# Reshaping a nanobody against a YbhB/YbcL family protein

The starting design is a 117-residue nanobody, and its target is a YbhB/YbcL family Raf kinase inhibitor-like protein.

Target sequence: MRRLVLVSAGLLSVLVAQGAEMDLNSQAFRPGGMIPAKYTCDGADISPPLTLPDPPAGTKSFALIMDDPDAPVGTWVHWVIWNIPATTRALEENIPKTASLPNGARQGTNDFKRIGYGGPCPPSGTHRYFFKLYALDTTLNLPPETTKSVLEDTMRGHILVQADLIGKYTR

Starting nanobody: QVQLQESGGGLVQPGGSLRLSCAASGSTSGIFLRGWYRQAPGKQRELVAAISSDGSTGYADSVKGRFTISRDNAKNTVYLQMNSLKPEDTAVYYCTAWDRRLRKLYWGQGTQVTVSS

Predicted starting complex, target first:
């Protein structure tokens, strides 16, 4: 007679892996705060500085999507960037508006139909701007015409963790 | 430059209807978004309705189900059909056109809509 699997009850330890804490910040504004005009269509329209976290083990690259869910006909995409090296801890302000960056990162097409960063430019009122950072277990091979939807589809199944930073801008 | 001309405003009783029109002229090839904003006395200007060049629409919650935005591309004109009007809809209504590439918003002069008994 087998001793019923008393061992099987002892083997059901749920190891809750401690999730990696991943925060995205900027020196230019507090979370939920107003984005300075320098980084918007009312100023120099350059990307803000971002402080990237230590990612979880297994991270091969970061991707970032900046978008505005408060736009008149739905979400408006401001920035699409991927293949940021996993060792990166800061994106300095004013990332060049080119498809390929010196560190190996790539940029896609925003909803202004330009490559790289396009700053807040709400037609009127206060909009929220979500900087969404993804730690990925891979790098991605995507062309410069890549949009948010293509990047999201390609990231599916590769996202280890996501961090959001929210800024606001009023016009 | 884009010029916008509104028409169709006026005085109407609660529950009534009005149709606003906005004709655009000038250099309109870059325009992605056409819309309507309103500004009530003592209030900030707010979005009412918008329509994109691909036909997507958006509405403020306060007007959903009562207002309909549409466009006639041949006439370069957008319309706002306003049904079941309430006193709270009283405002100056501005049509807008937004150039995606230039990121420039053009405004009409505005047309008054007054809803009172």

Residues are numbered sequentially along each chain, without an antibody numbering scheme. The nanobody's CDR3 loop lies across the target's Trp76 and Phe112 and reaches its Pro123. From CDR1, Phe32 also meets target Trp76, while the binder's Leu33, Leu47 and Ala50 gather around target Pro72.

All structures and outcomes here are computed predictions, untested by experiment. Each variant is compared with its parent, the best design up to that point.

## Trp98 to Leu

The first variant has leucine in place of Trp98, a CDR3 residue resting against the target's Trp76 and Phe112. It comes out far behind in the prediction, with no reliable placement on the target. In this parent, the large ring may supply contact that leucine cannot.

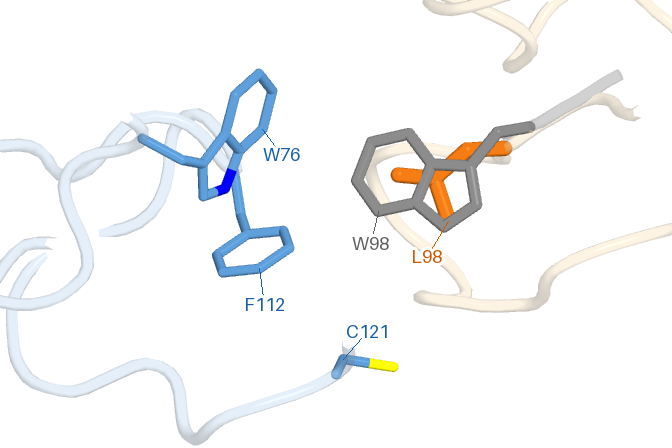
Leucine in place of Trp98, with the old side chain gray, the new one orange, and target Trp76, Phe112 and Cys121 blue. Throughout, dashed lines are the polar contacts of just the one model drawn; only those that persist from model to model count as bonds in the text.

## Leu105 to Arg

Arginine goes in place of Leu105, which touches target Pro123. The prediction puts this variant far behind. No dependable pose emerges, perhaps because a charged, flexible side chain is a poor partner for proline's nonpolar ring.

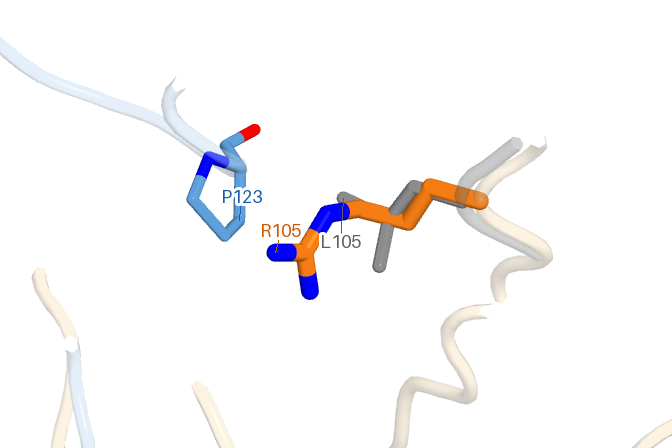
Arginine in place of Leu105, laid onto the parent's pose beside target Pro123.

## Phe32 to Leu, Gly58 to Gln, Arg101 to Leu

This variant has leucine in place of both Phe32 and Arg101, and glutamine in place of Gly58. In the parent, Phe32 meets target Trp76, Gly58 grazes target Pro72 and Val73, and Arg101's backbone hydrogen-bonds to target Arg114. The combination falls far behind. Its placement is uncertain, and no single replacement can be blamed.

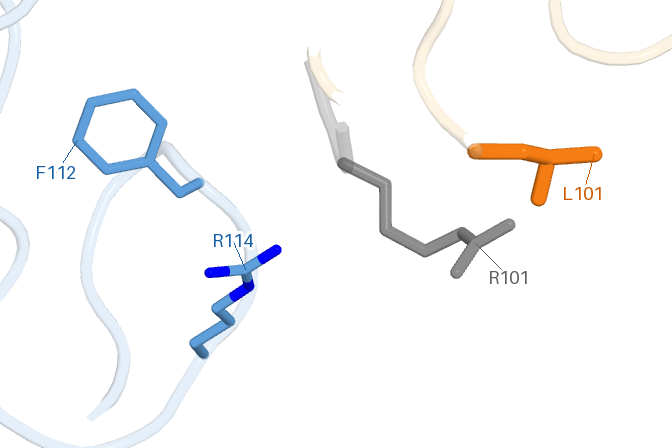
Leucine in place of Arg101, laid onto the parent's pose near target Phe112 and Arg114.

## Leu105 to Trp

With tryptophan in place of Leu105, the neighbor of target Pro123, the design comes out far ahead and becomes the parent. Trp105 lies against the target's Pro122 and Pro123 and hydrogen-bonds to the backbone of its Cys121. Tryptophan probably suits this spot because it offers both a flat face for proline rings and an NH for a backbone carbonyl.

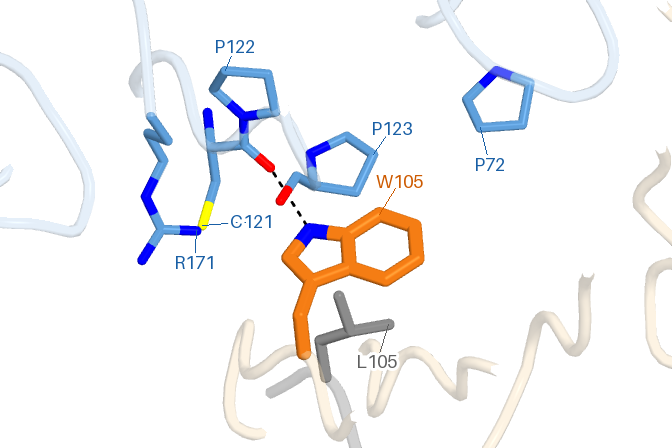
Tryptophan in place of Leu105, with target Cys121, Pro122 and Pro123.

## Leu33 to Trp, Arg103 to Gln

Next come tryptophan in place of Leu33 and glutamine in place of Arg103. Leu33 touches target Pro72 and Val73. Arg103 forms a salt bridge with the target's Asp45, contacts its Phe112 and Gly118, and hydrogen-bonds to its Gly119 backbone. The pair lands far behind, without a trustworthy pose. Crowding at position 33, loss of the arginine's contacts, or both could be responsible.

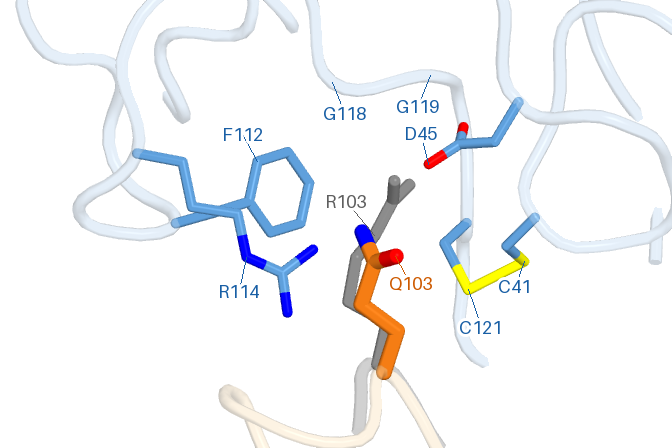
Glutamine in place of Arg103, near target Asp45, Phe112, Gly118 and Gly119.

## Trp98 to Phe, Arg100 to Ile

Here phenylalanine stands in place of Trp98, which now touches target Phe112 and Cys121, and isoleucine in place of Arg100, which touches target Trp76, Phe112 and Lys113. This variant moves far ahead in the prediction and is carried forward.

Phe98 still meets target Phe112, and Ile100 keeps the arginine's partners without holding a positive charge near target Lys113. Relief of that repulsion is a plausible reason, though neither replacement is tested alone.

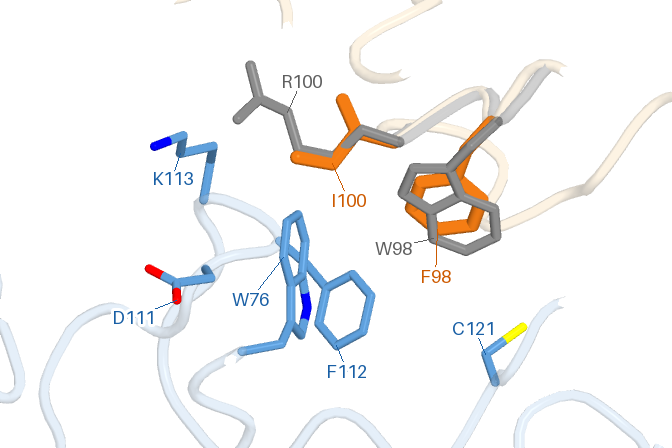
Isoleucine in place of Arg100 and phenylalanine in place of Trp98, with target Trp76, Phe112 and Lys113.

## Thr57 to Arg, Arg101 to Phe

Arginine goes in place of Thr57, which brushes target Val73, and phenylalanine in place of Arg101, whose backbone bonds to target Arg114. The result is about level, so the parent stays. Both contacts persist, suggesting that these side chains contribute little here.

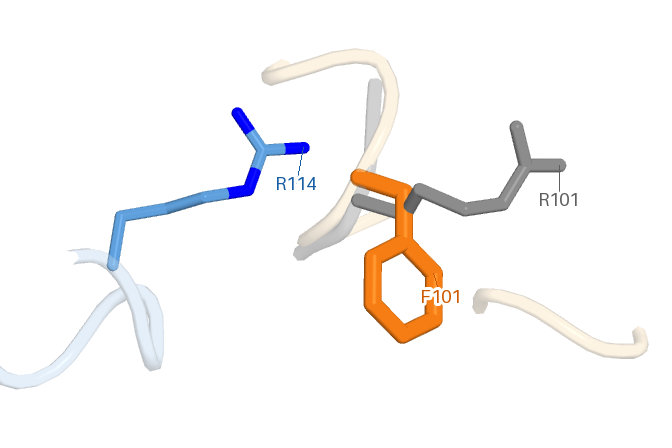
Phenylalanine in place of Arg101, beside target Arg114.

## Ile100 to Trp, Trp105 to Leu

This variant puts tryptophan in place of Ile100, which contacts target Trp76, Phe112 and Lys113, and leucine in place of Trp105, which spans target Cys121 to Pro123. It comes out far behind. The pose shifts, leaving Trp100 with only target Phe112 and Leu105 with only target Pro123. Undoing the earlier gain at position 105 probably explains at least part of the drop.

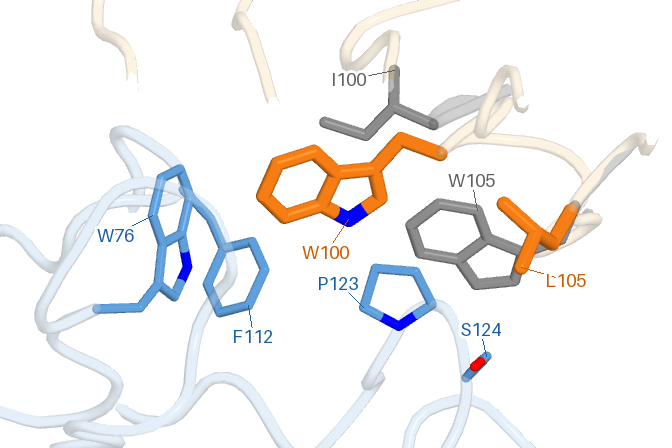
Tryptophan in place of Ile100 and leucine in place of Trp105, with the parent laid onto the new pose near target Trp76, Phe112 and Pro123.

## Gly58 to Leu

Leucine in place of Gly58, a CDR2 residue skimming target Pro72 and Val73, leaves the design far behind. Leu58 gains contact with target Pro72, while the binder's Tyr37 loses target Ser124. The added bulk may disturb how the nanobody sits, or the backbone may need glycine's flexibility.

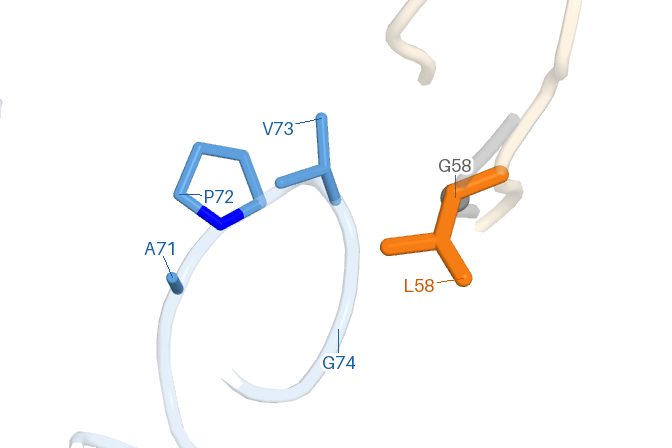
Leucine in place of Gly58, beside target Ala71 through Gly74.

## Leu33 to Ile, Ser56 to Arg, Thr57 to Ile

Isoleucine goes in place of both Leu33 and Thr57, and arginine in place of Ser56. Leu33 rests on target Pro72 and Val73, while the other two only graze that valine. The variant comes out ahead and becomes the parent.

Arg56 reaches the target's Val73 and Trp76, hydrogen-bonds to its Thr75 backbone and forms a salt bridge with its Asp111, despite lying near its positively charged Lys113. Ile33 meets target Val73 and Trp76, and Ile57 has no lasting contact. The binder's Asp54 also gains a salt bridge with target Lys113. The wider interface probably helps, but the credit cannot be divided.

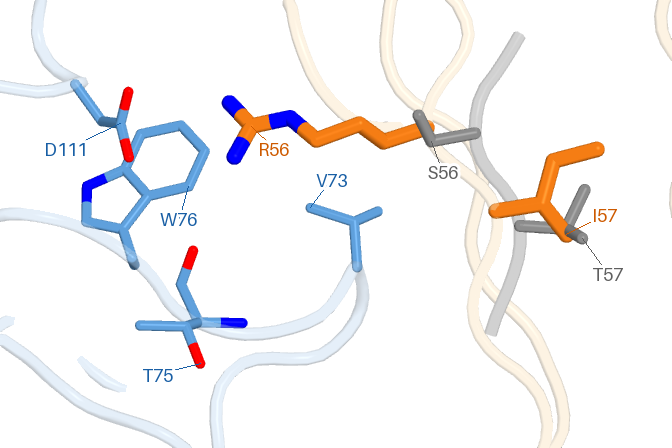
Arginine in place of Ser56 and isoleucine in place of Thr57, with target Val73, Thr75, Trp76 and Asp111.

## Ile51 to Pro

Proline is tried in place of Ile51, which hardly reaches target Val73. The design drops far behind. Position 51 keeps its marginal contact, but Phe32 loses target Trp76 and Lys113, and Ile33 loses target Val73. Proline may distort the strand leading into CDR2 and unsettle neighboring CDR1.

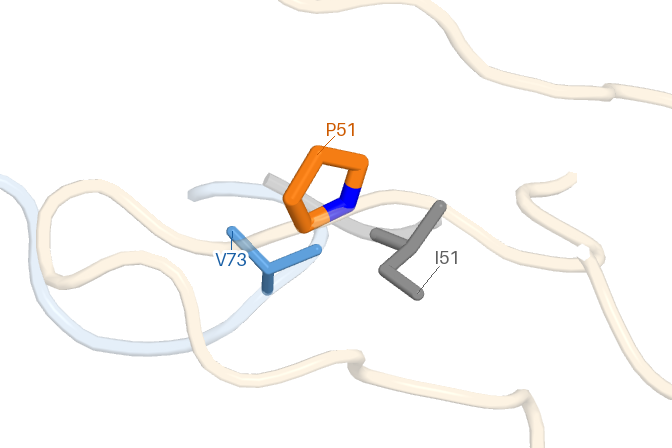
Proline in place of Ile51, near target Val73.

## Ala50 to Gln

With glutamine in place of Ala50, which sits against target Pro72, the prediction falls far behind the parent's. Gln50 still touches that proline, but Phe32 loses its target contacts and Asp54 its salt bridge, despite gains elsewhere. A longer, polar side chain seems to fit this spot poorly.

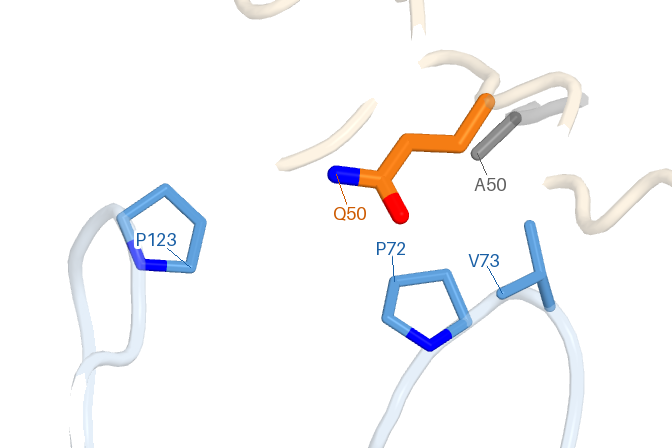
Glutamine in place of Ala50, with target Pro72, Val73 and Pro123.

## Asp54 to Gly, Ile57 to Val, Phe98 to Tyr

This variant has glycine in place of Asp54, valine in place of Ile57 and tyrosine in place of Phe98. Asp54 pairs with target Lys113, Ile57 has no regular partner, and Phe98 touches target Phe112. The set comes out behind. Tyr98 keeps the aromatic contact, but the salt bridge disappears and Arg56 leaves target Trp76. Those losses or the added hydroxyl could account for it.

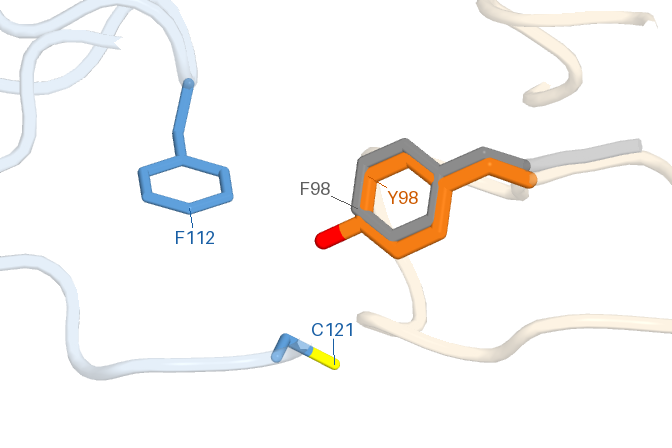
Tyrosine in place of Phe98, beside target Phe112 and Cys121.

## Ile33 to Val, Phe98 to Leu, Arg103 to Ser

Valine goes in place of Ile33, leucine in place of Phe98 and serine in place of Arg103. Ile33 touches target Val73 and Trp76, Phe98 meets target Phe112, and Arg103 links target Asp45, Phe112, Gly118, Gly119 and Cys121. The prediction is roughly unchanged, and the parent stays.

Val33 and Leu98 both contact target Trp76, while Ser103 and the backbone of Ile100 hydrogen-bond to target Arg114. These contacts may offset the losses. In this setting, neither a ring at 98 nor arginine at 103 appears essential.

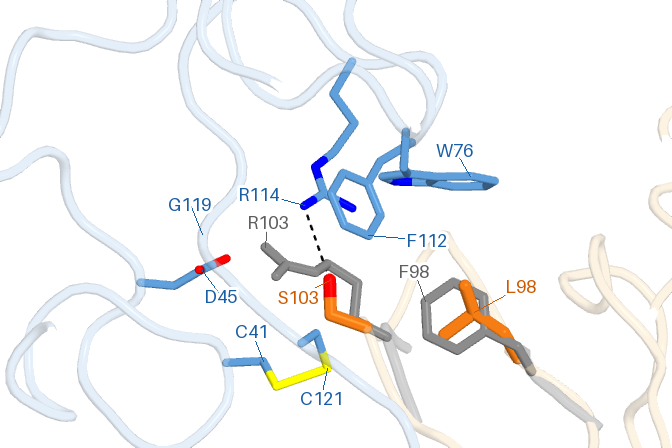
Serine in place of Arg103 and leucine in place of Phe98, with target Asp45, Trp76, Phe112 and Arg114.

## Asp54 to Gly, Gly58 to Asn, Phe98 to Thr

The replacements are glycine in place of Asp54, asparagine in place of Gly58 and threonine in place of Phe98. The old residues respectively pair with target Lys113, skim target Pro72 and Val73, and touch target Phe112. This variant finishes far behind and cannot be placed with confidence. Lost charge pairing, crowding at 58 and less nonpolar surface at 98 are all possible causes.

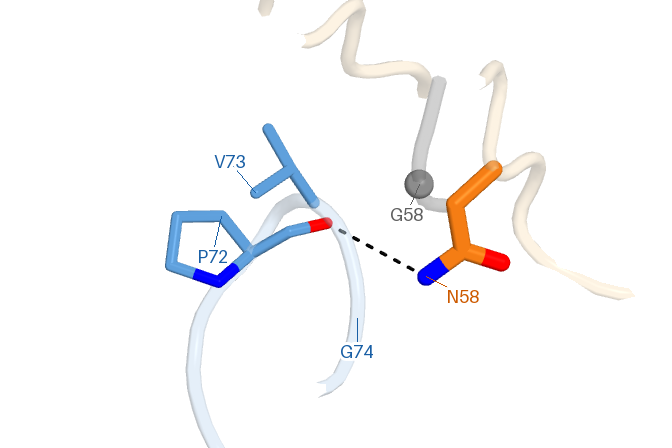
Asparagine in place of Gly58, near target Pro72, Val73 and Gly74.

## Ala50 to Pro

Proline in place of Ala50, the neighbor of target Pro72, comes out far behind. Pro50 touches both Pro72 and Val73 on the target, but Ile33 loses that valine and Phe32 loses target Trp76 and Lys113. As with glutamine, changing this alanine seems to cost CDR1 its fit.

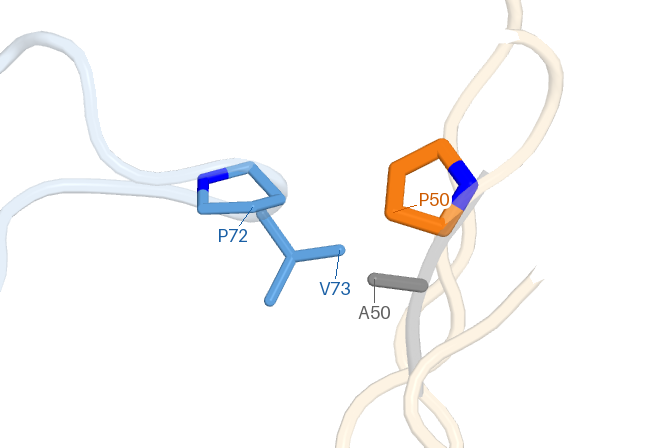
Proline in place of Ala50, beside target Pro72 and Val73.

## Ile51 to Asp, Arg56 to Phe, Arg103 to Val

Here aspartate stands in place of Ile51, phenylalanine in place of Arg56 and valine in place of Arg103. Ile51 grazes target Val73, and the arginines' contacts include salt bridges to target Asp111 and Asp45, respectively. The prediction puts the variant far behind, with no reliable pose. A charge at the normally inward-facing position 51 may strain the fold, although losing both arginines could also matter.

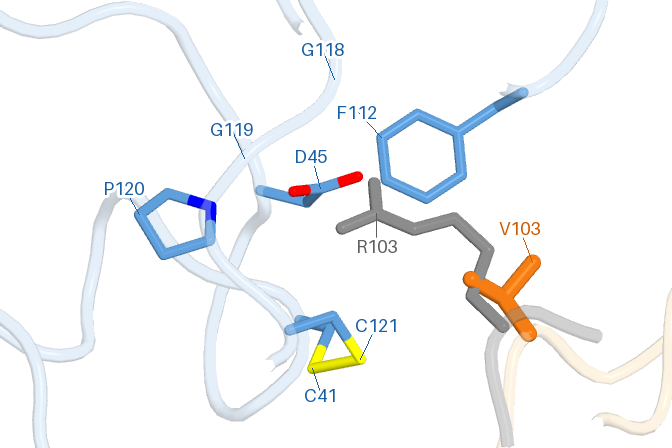
Valine in place of Arg103, laid onto the parent's pose near target Asp45, Phe112 and Cys121.

## Arg56 to Leu

Leucine goes in place of Arg56, which engages target Val73, Thr75, Trp76 and Asp111. The variant comes out about even, and the parent is kept. Leu56 touches only target Val73, and Asp54 loses its salt bridge. The charged contacts may add little overall, or removing the repulsion between Arg56 and target Lys113 may compensate.

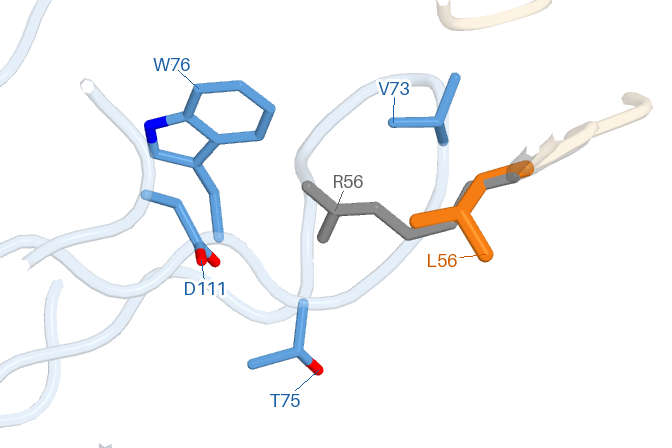
Leucine in place of Arg56, with target Val73, Thr75, Trp76 and Asp111.

## The resulting design

The best design carries isoleucine in place of Leu33, Thr57 and Arg100, arginine in place of Ser56, phenylalanine in place of Trp98 and tryptophan in place of Leu105. It comes out far ahead of the start, with a confidently predicted interface.

Final nanobody: QVQLQESGGGLVQPGGSLRLSCAASGSTSGIFIRGWYRQAPGKQRELVAAISSDGRIGYADSVKGRFTISRDNAKNTVYLQMNSLKPEDTAVYYCTAFDIRLRKWYWGQGTQVTVSS

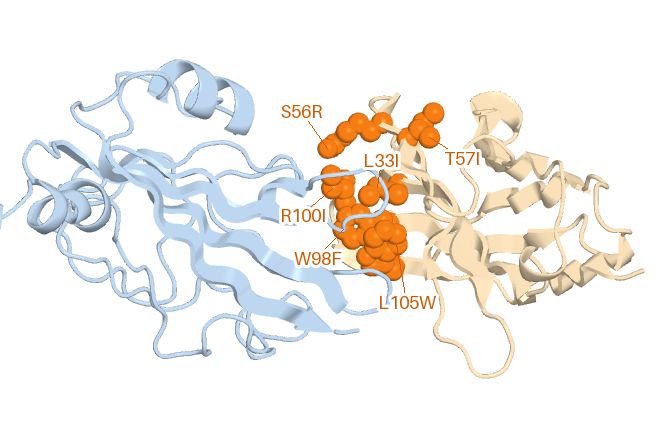
The final complex, with the target pale blue, the binder pale orange and the side chains that differ from the start as orange spheres.

## What this target wants from a binder

The predictions favor nonpolar cover for the target's prolines and aromatic rings. The clearest case is tryptophan at binder position 105, lying on target Pro122 and Pro123 and bonding to the adjacent backbone. Around target Trp76 and Phe112, they favor the hydrophobic group of Phe32, Ile33, Phe98 and Ile100, probably helped by leaving position 100 uncharged near target Lys113.

The binder's Asp54, Arg56 and Arg103 pair with the target's Lys113, Asp111 and Asp45, but these salt bridges look negotiable, since each is absent from a variant that stays level.

Near target Pro72 and Val73, the predictions favor keeping the binder's Ala50 and Gly58 small and its Ile51 intact. They argue against bulk at 50 or 58, proline at 50 or 51, and arginine at 105. On this surface, a contact gained at one position can come at the expense of the fit elsewhere.